Designing a nanobody against ribosomal protein L30

The 50S ribosomal protein L30 from Alphaproteobacteria presents a mixed surface: small greasy side chains and exposed backbone lie among charges of both signs. A binder has to cover the greasy parts while giving the polar groups something in return for the water they lose. All structures and changes in binding here come from computation, not experiment.

The target: MGTIKVTQVKSPIGRRKDQRETLVGLGLNKLHRTRVLADNPATRGRVEKVKHLVVFETLDGAETAKG

The starting nanobody, our first working design: EVQLQASGGGLVQAGGSLRLSCAASGSDFRIIYMAWYRQSPGKERELVAKSNSFGNIYADSVKGRFTISNDAAKNTVDLQMNSLKPEDTAVYYCNARAYRDLPDGVYQYNVWGQGTQVTVSS

A model of the two together, with the target as the first chain:
């Protein structure tokens, strides 16, 4: 099971409510906050939904496995 | 767009040391992480070391011998290679994950430098 680090780099102000709720569900409730999460399909789906608001990387170095 | 420039390769005797350096340049980018990969003939490219603000990762084959370090202010990453072995002979590639922070969102991407040959003789 892999690990993903996600950092919020954009404010959700002015974004749709579902995107704001997705950030909160990831534990990202403040600009520049970082969370370490399990890398699974559910987490990847949430990150994808807010991909314009966050940067992410995997701790095992597998980000480039599928671009 | 960001560009990576790697340097420091060459020929060295077994047991010797080399230091590789890589610099990121360009406009409108920020670095998430930088890494070194290597590729020997007939083999796939493999991670050697990766460095970001969260920590450093090393391939098992280089632990204790290689040290990655970054300078975020200069957007550079170095790889100090000590106790070199013939098995370390490869083309070494600098890699970075970067993003652009635009008004409508953030956009992540990968970039690769040109390879630099490291040859370790017996």
């Amino acid at each position: 099971m892999g690990t993903i680090k996600v950092t919020q780099v954009k404010s959700p102000i002015g974004r749709r409510k579902d995107q704001r709720e997705t950030l909160v569900g990831l534990g990202l409730n403040k600009l520049h906050r970082t969370r370490v999460l399990a890398d699974n399909p559910a987490t990847r789906g949430r990150v994808e939904k807010v991909k314009h608001l966050v940067v992410f990387e995997t701790l095992d170095g597998a980000e480039t496995a599928k671009g | 767009e960001v560009q990576l420039q790697a340097s420091g390769g060459g020929l060295v005797q077994a047991g010797g040391s080399l230091r590789l350096s890589c610099a990121a340049s360009g406009s409108d980018f920020r670095i998430i992480y930088m890494a070194w990969y290597r590729q020997s003939p007939g083999k796939e490219r493999e991670l050697v070391a990766k460095s970001n603000s969260f920590g450093n990762i090393y391939a098992d084959s280089v632990k204790g011998r290689f040290t990655i370090s970054n300078d975020a202010a200069k957007n550079t990453v170095d790889l100090q290679m000590n106790s070199l072995k013939p098995e370390d002979t490869a083309v070494y590639y600098c890699n970075a994950r970067a993003y652009r922070d635009l008004p409508d969102g953030v956009y992540q991407y990968n970039v690769w430098g040109q390879g630099t040959q490291v040859t370790v003789s017996s």

Numbering runs sequentially along each chain, not by an antibody scheme. Residues belong to the nanobody unless marked as the target's, and CDR1, CDR2 and CDR3 are its binding loops.

Problem: What does N52→Y + D101→N do?

Solution: The variant scores far below the working design. N52 in CDR2 rests against target E57, and D101 in CDR3 forms a salt bridge with target K10. Added bulk or lost charge could be responsible, but the variant has no reliable pose to inspect.

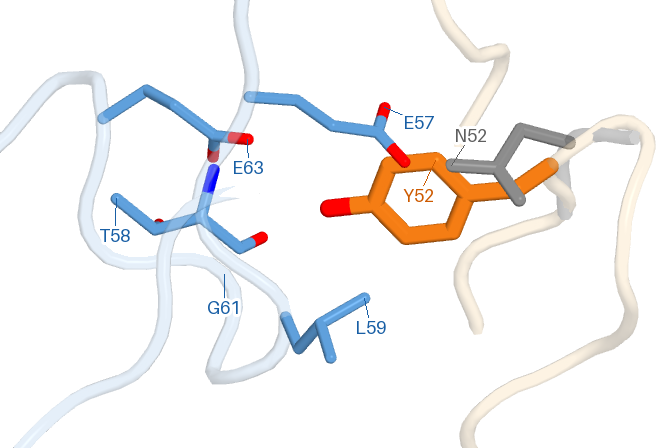
N52→Y overlaid on the earlier pose near target E57 and L59, with the old side chain gray, the new one orange and target residues blue. Throughout, dashed lines are the polar contacts of just the one model drawn; the text goes by what most predictions agree on, which may be fewer bonds.

Problem: How does I32→K + K50→S + I57→Y + Y99→I fare?

Solution: Predicted affinity decreases sharply, and the placement becomes uncertain. I32 in CDR1 and Y99 in CDR3 cover target V55, while I57 in CDR2 meets target L59. K50 bonds to the target's T58 backbone and pairs with its E63, a double job that short, neutral serine is unlikely to manage.

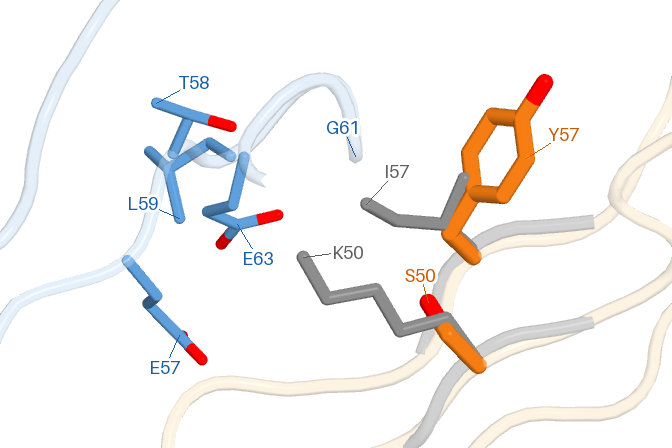
K50→S + I57→Y overlaid on the earlier pose, beside target T58, L59 and E63.

Problem: What about Y99→R + P103→Q, both in CDR3?

Solution: This is a much poorer predicted binder, without a dependable pose. Arginine puts a charge where a ring lay against target V55. P103 only grazes target K10 and R15, though it may shape the loop.

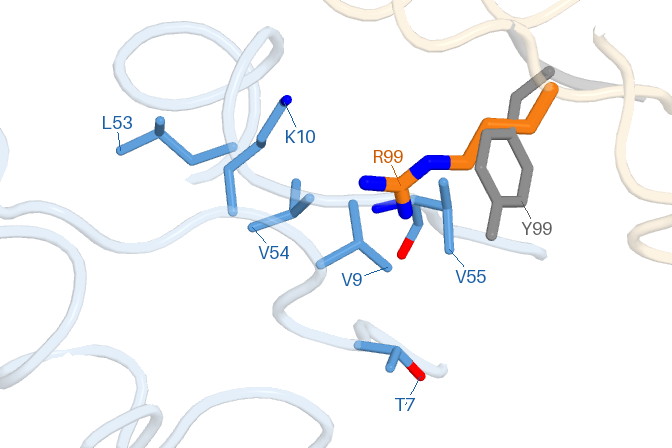
Y99→R overlaid on the earlier pose, near target V9 and V55.

Problem: What follows from D101→G + V106→I?

Solution: Predicted affinity decreases. Glycine cannot keep the salt bridge to target K10. V106 in CDR3 touches target V9 and bonds backbone to backbone with target H52, but the new pose is too uncertain to show whether isoleucine does likewise.

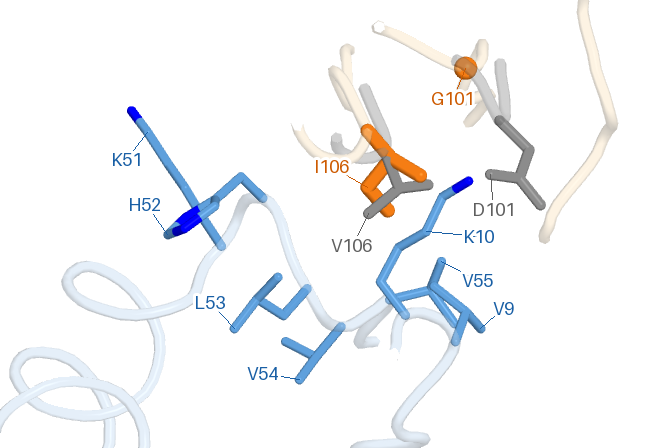
D101→G + V106→I with target V9, K10 and H52.

Problem: Where does Y33→R + Y99→Q land?

Solution: It scores far below the working design and cannot be placed reliably. Y33 in CDR1 lies against target E57 and E63, so arginine looks like a natural partner. Any attraction may be outweighed by losing two aromatic surfaces, including the one on target V55.

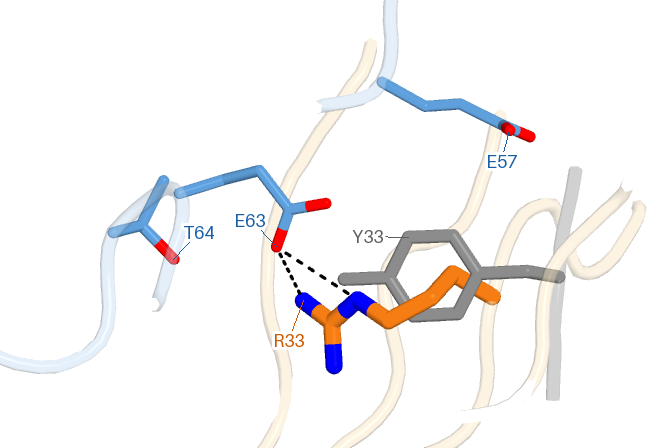
Y33→R with target E57 and E63.

Problem: What happens with V106→I + Y107→N?

Solution: The variant is a poorer predicted binder. I106 keeps valine's contacts and also reaches target K10, V54 and V55. However, its neighbor N107 gives up tyrosine's contact with target H52, and F54 leaves target E57. Those losses seem to outweigh the extra packing.

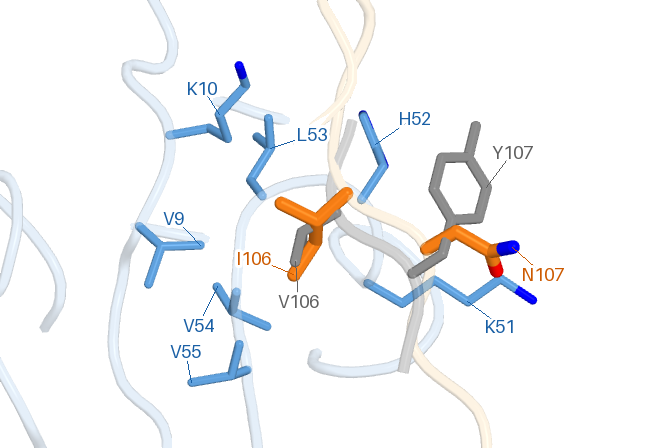
V106→I + Y107→N with target V9, H52 and V55.

Problem: How does Y33→S + S53→K + D101→P + Y109→F compare?

Solution: Predicted affinity decreases steeply, with no clear pose. The ring against target E57 and the charge facing target K10 both go. Neither S53 in CDR2 nor Y109 in CDR3 has a steady contact to lose, but the added charge, or proline's restriction of CDR3, could hurt.

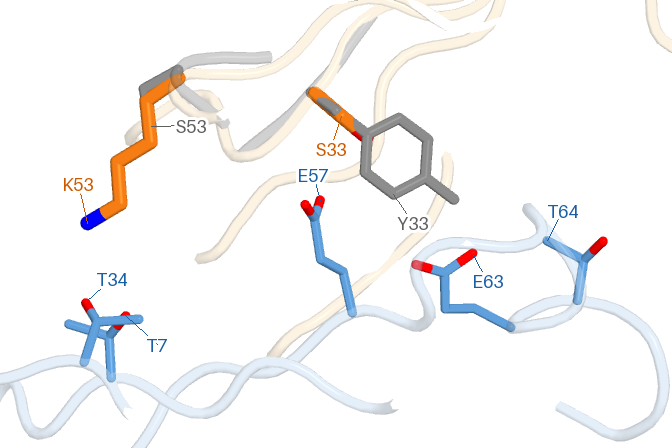
Y33→S + S53→K overlaid on the earlier pose, near target T34, E57 and E63.

Problem: What comes of I32→P + D104→E?

Solution: It scores below the working design, and its pose is unresolved. I32 sits on target V55 and E57, where proline may distort CDR1. D104 in CDR3 bonds to target R15 through its backbone, so a longer side chain offers no obvious gain.

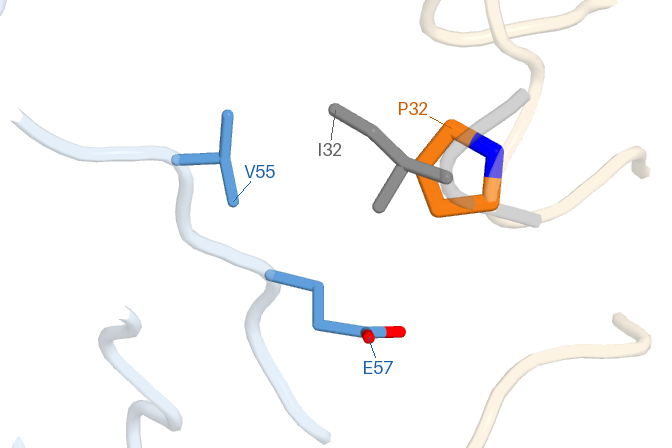
I32→P with target V55 and E57.

Problem: And R30→D + R97→K + D101→L + Y109→F?

Solution: This is a poorer predicted binder. R30 in CDR1 and R97 and Y109 in CDR3 have no lasting target contacts, leaving the salt bridge to target K10 as the evident loss. Without a trustworthy pose, indirect effects remain possible.

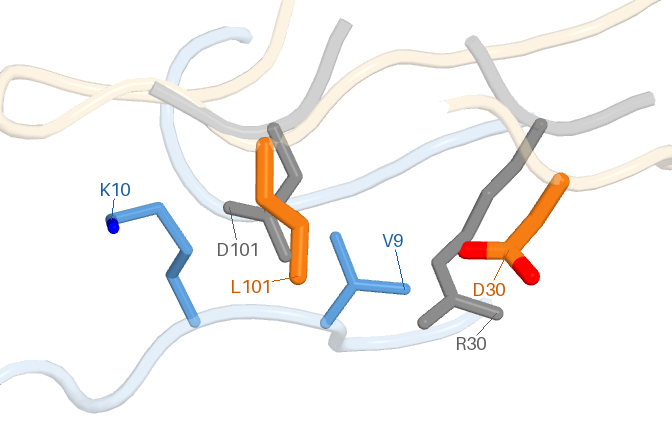
R30→D + D101→L, with target V9 and K10.

Problem: What does Y99→M + P103→D + G105→Q + V106→Y do?

Solution: Predicted affinity decreases greatly, and no convincing pose emerges. Tyrosine may crowd valine's place on target V9, while methionine replaces the ring on target V55. The other swaps alter a stretch of CDR3 that only skims the target.

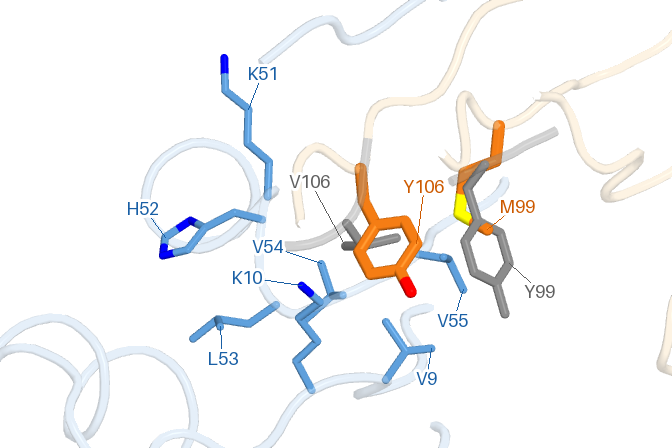
Y99→M + V106→Y with target V9, H52 and V55.

Problem: How does F54→L + D101→L + D104→I + Q108→V fare?

Solution: It scores far below the working design, with its position in doubt. F54 in CDR2 loses the ring that meets target K5 and E57, and CDR3 sheds two charges. Also in CDR3, Q108 hydrogen-bonds to the target's F56 backbone, which valine's side chain cannot do.

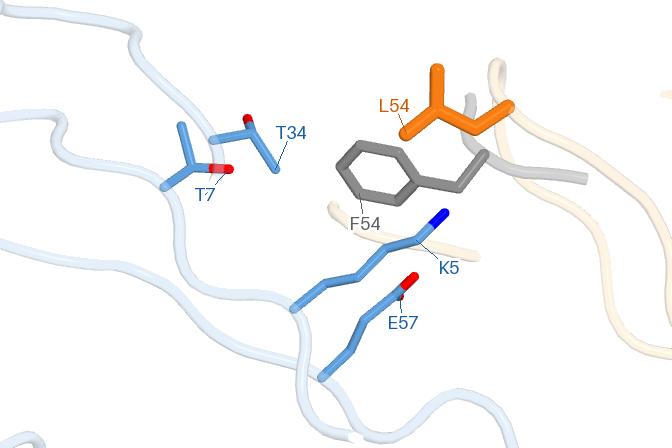
F54→L overlaid on the earlier pose, near target K5 and E57.

Problem: What about P103→W + G105→L?

Solution: The result is a much poorer predicted binder, lacking a settled pose. Both original residues just brush target K10 and R15. Large side chains may not fit here, or the loop may need glycine's backbone freedom.

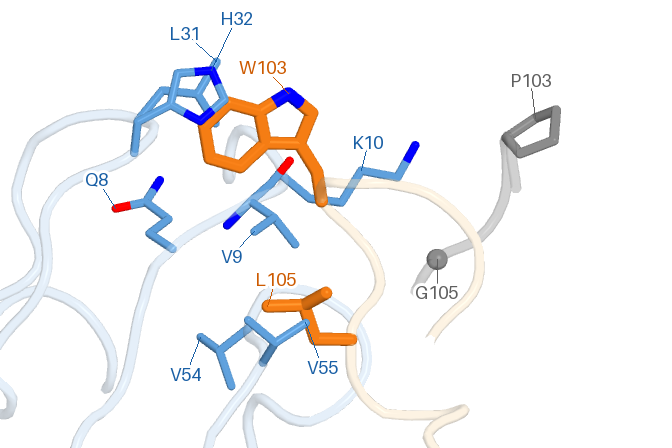
P103→W + G105→L overlaid on the earlier pose, near target V9 and K10.

Problem: Where does P103→G + V106→I land?

Solution: Predicted affinity is essentially unchanged, and the swaps are not kept. G103 takes over from L102 in making a backbone hydrogen bond to target K10, which I106 now touches too. Q108 gains bonds to the target's K51 and V54 backbone, while F54 leaves target E57. The changes appear to cancel.

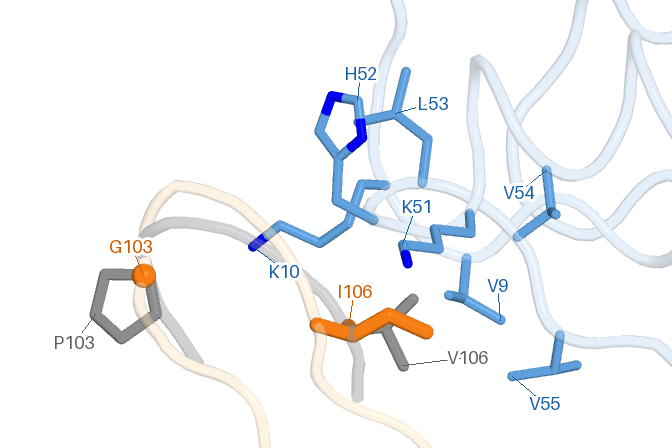
P103→G + V106→I with target V9, K10 and H52.

Problem: What follows from V106→S + Q108→R?

Solution: The variant scores far below the working design and has no credible pose. Serine offers little greasy surface to target V9. Arginine may be too long to copy glutamine's fit against target V55 and F56.

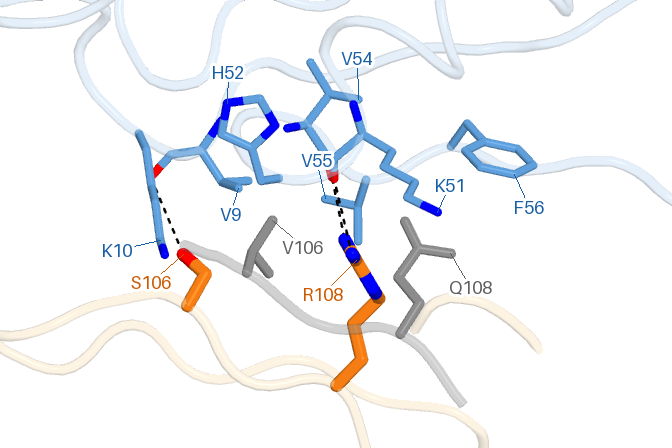
V106→S + Q108→R with target V9, V55 and F56.

Problem: How does F54→S + I57→V + D101→G + L102→T compare?

Solution: Predicted affinity decreases markedly. Smaller CDR2 side chains probably cover less of target K5 and L59, and the salt bridge to target K10 goes. The pose is too doubtful to tell whether position 102 keeps its backbone bond to that lysine.

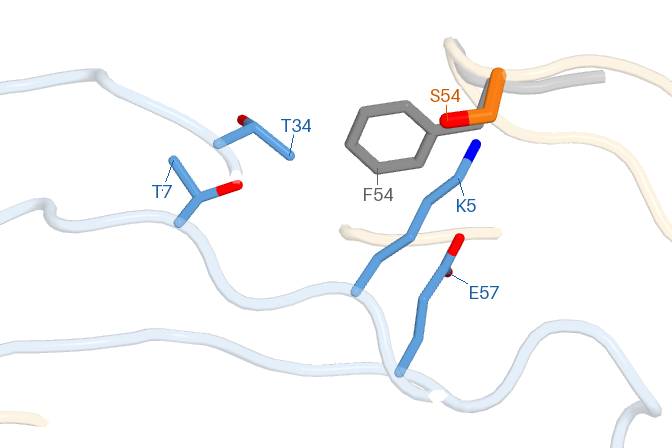
F54→S overlaid on the earlier pose, near target K5 and E57.

Problem: What happens with Y33→S + S53→D + D101→L + P103→R?

Solution: It scores above the working design and takes its place. S33 hydrogen-bonds to target E57, where tyrosine only leaned, and L101 trades the salt bridge for packing on target V9. D53 and R103 lightly touch target K5 and K10, respectively.

The pose also shifts. K50 now pairs with target E57, and R97 meets that glutamate and bonds to the target's F56 backbone, while F54 loses target E57 and D104 its bond to target R15. Y33→S and D101→L both appeared in poorer variants, so context seems to matter, and no single swap earns the credit.

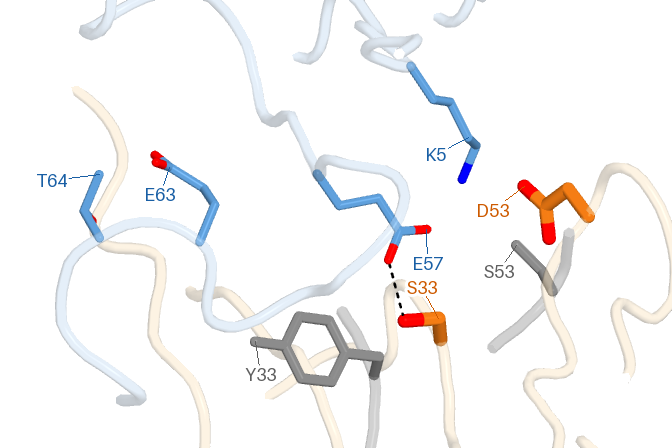
Y33→S + S53→D with target K5, E57 and E63.

Problem: What does F54→L + Y109→F do?

Solution: Predicted affinity increases greatly, and both swaps join the working design. F54 had come to rest on target K5, T34 and V36, of which leucine keeps only K5. Position 109 has no steady contact before or after. The gains lie in the framework, where Y37 reaches target T64 and A65, and W112 reaches target T64. The nanobody may settle differently, but local contacts do not explain the result.

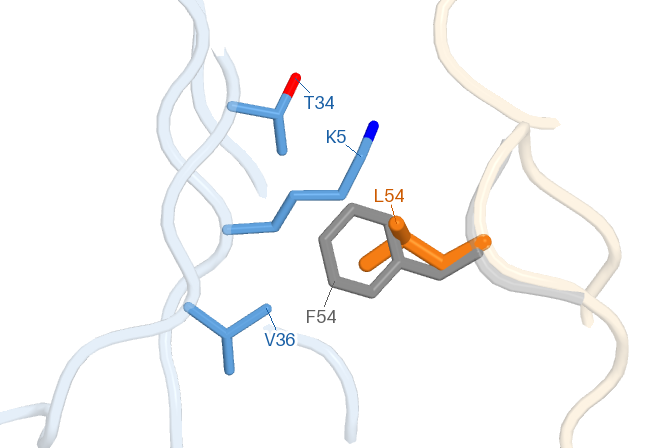
F54→L with target K5, T34 and V36.

Problem: What comes of V106→L + N110→S?

Solution: This is a poorer predicted binder, so neither swap stays. L106 adds target L53, V54 and V55 to its contacts, but L101 loses target V9 and L102 its bond to target K10. Leucine may be displacing the rest of CDR3. Position 110 merely trades a glancing touch on target T64 for one on target E63.

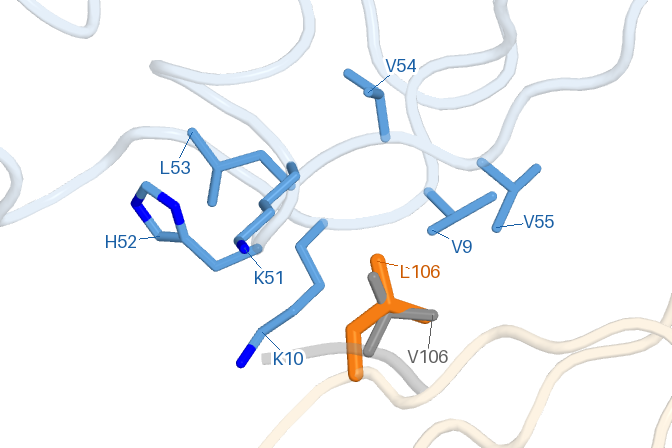
V106→L with target V9, H52 and V55.

Problem: How does D53→K + R97→K fare?

Solution: It scores far below the working design. There, D53 has formed a salt bridge with target K5, whereas K53 makes no steady contact, plausibly through repulsion. K97 still touches target E57 but lacks arginine's bond to the target's F56 backbone. Although L54 gains target T34, Y37 leaves target T64 and A65, and N52 leaves target K5.

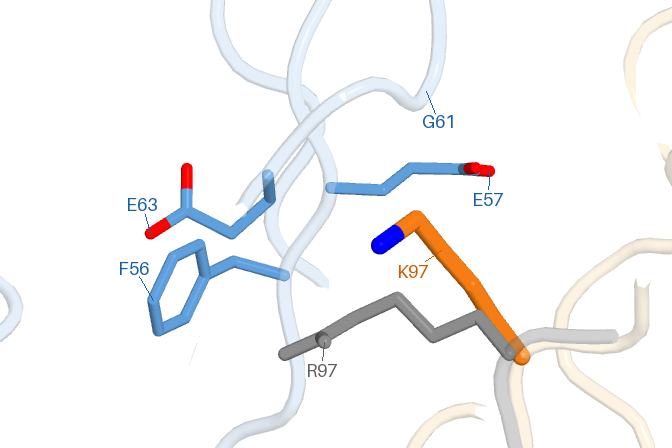
R97→K with target F56 and E57.

The best design overall carries Y33→S + S53→D + F54→L + D101→L + P103→R + Y109→F. It is a far better predicted binder than the start, with a confidently modelled interface.

Its sequence: EVQLQASGGGLVQAGGSLRLSCAASGSDFRIISMAWYRQSPGKERELVAKSNDLGNIYADSVKGRFTISNDAAKNTVDLQMNSLKPEDTAVYYCNARAYRLLRDGVYQFNVWGQGTQVTVSS

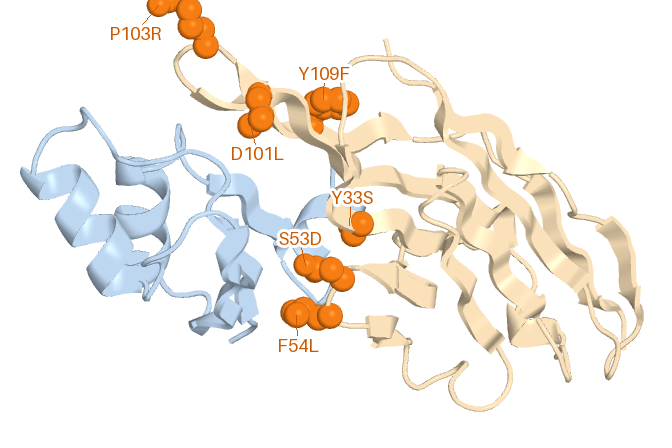
The whole complex, with the target pale blue, the nanobody pale orange and the changed side chains as orange spheres.

The predictions favor a binder that gives the target's polar groups specific partners. Target E57 takes hydrogen bonds from small, polar S33 and N52 and a salt bridge from K50, while target K5 pairs with acidic D53. The longer donors K50, R97 and Q108 reach the target's backbone at T58, F56 and V54, and the backbone of L102 holds target K10.

Around those bonds, they favor hydrophobic cover: I32 and Y99 on target V55, Y99, L101 and V106 on target V9, I57 on target L59, L54 along target K5, and the framework rings Y37 and W112 on target T64. Since swaps always came in groups, the warnings are inferences. The predictions argue against lysine at 53, replacing Y99, R97 or Q108, adding bulk at G105, and straying from valine or isoleucine at 106.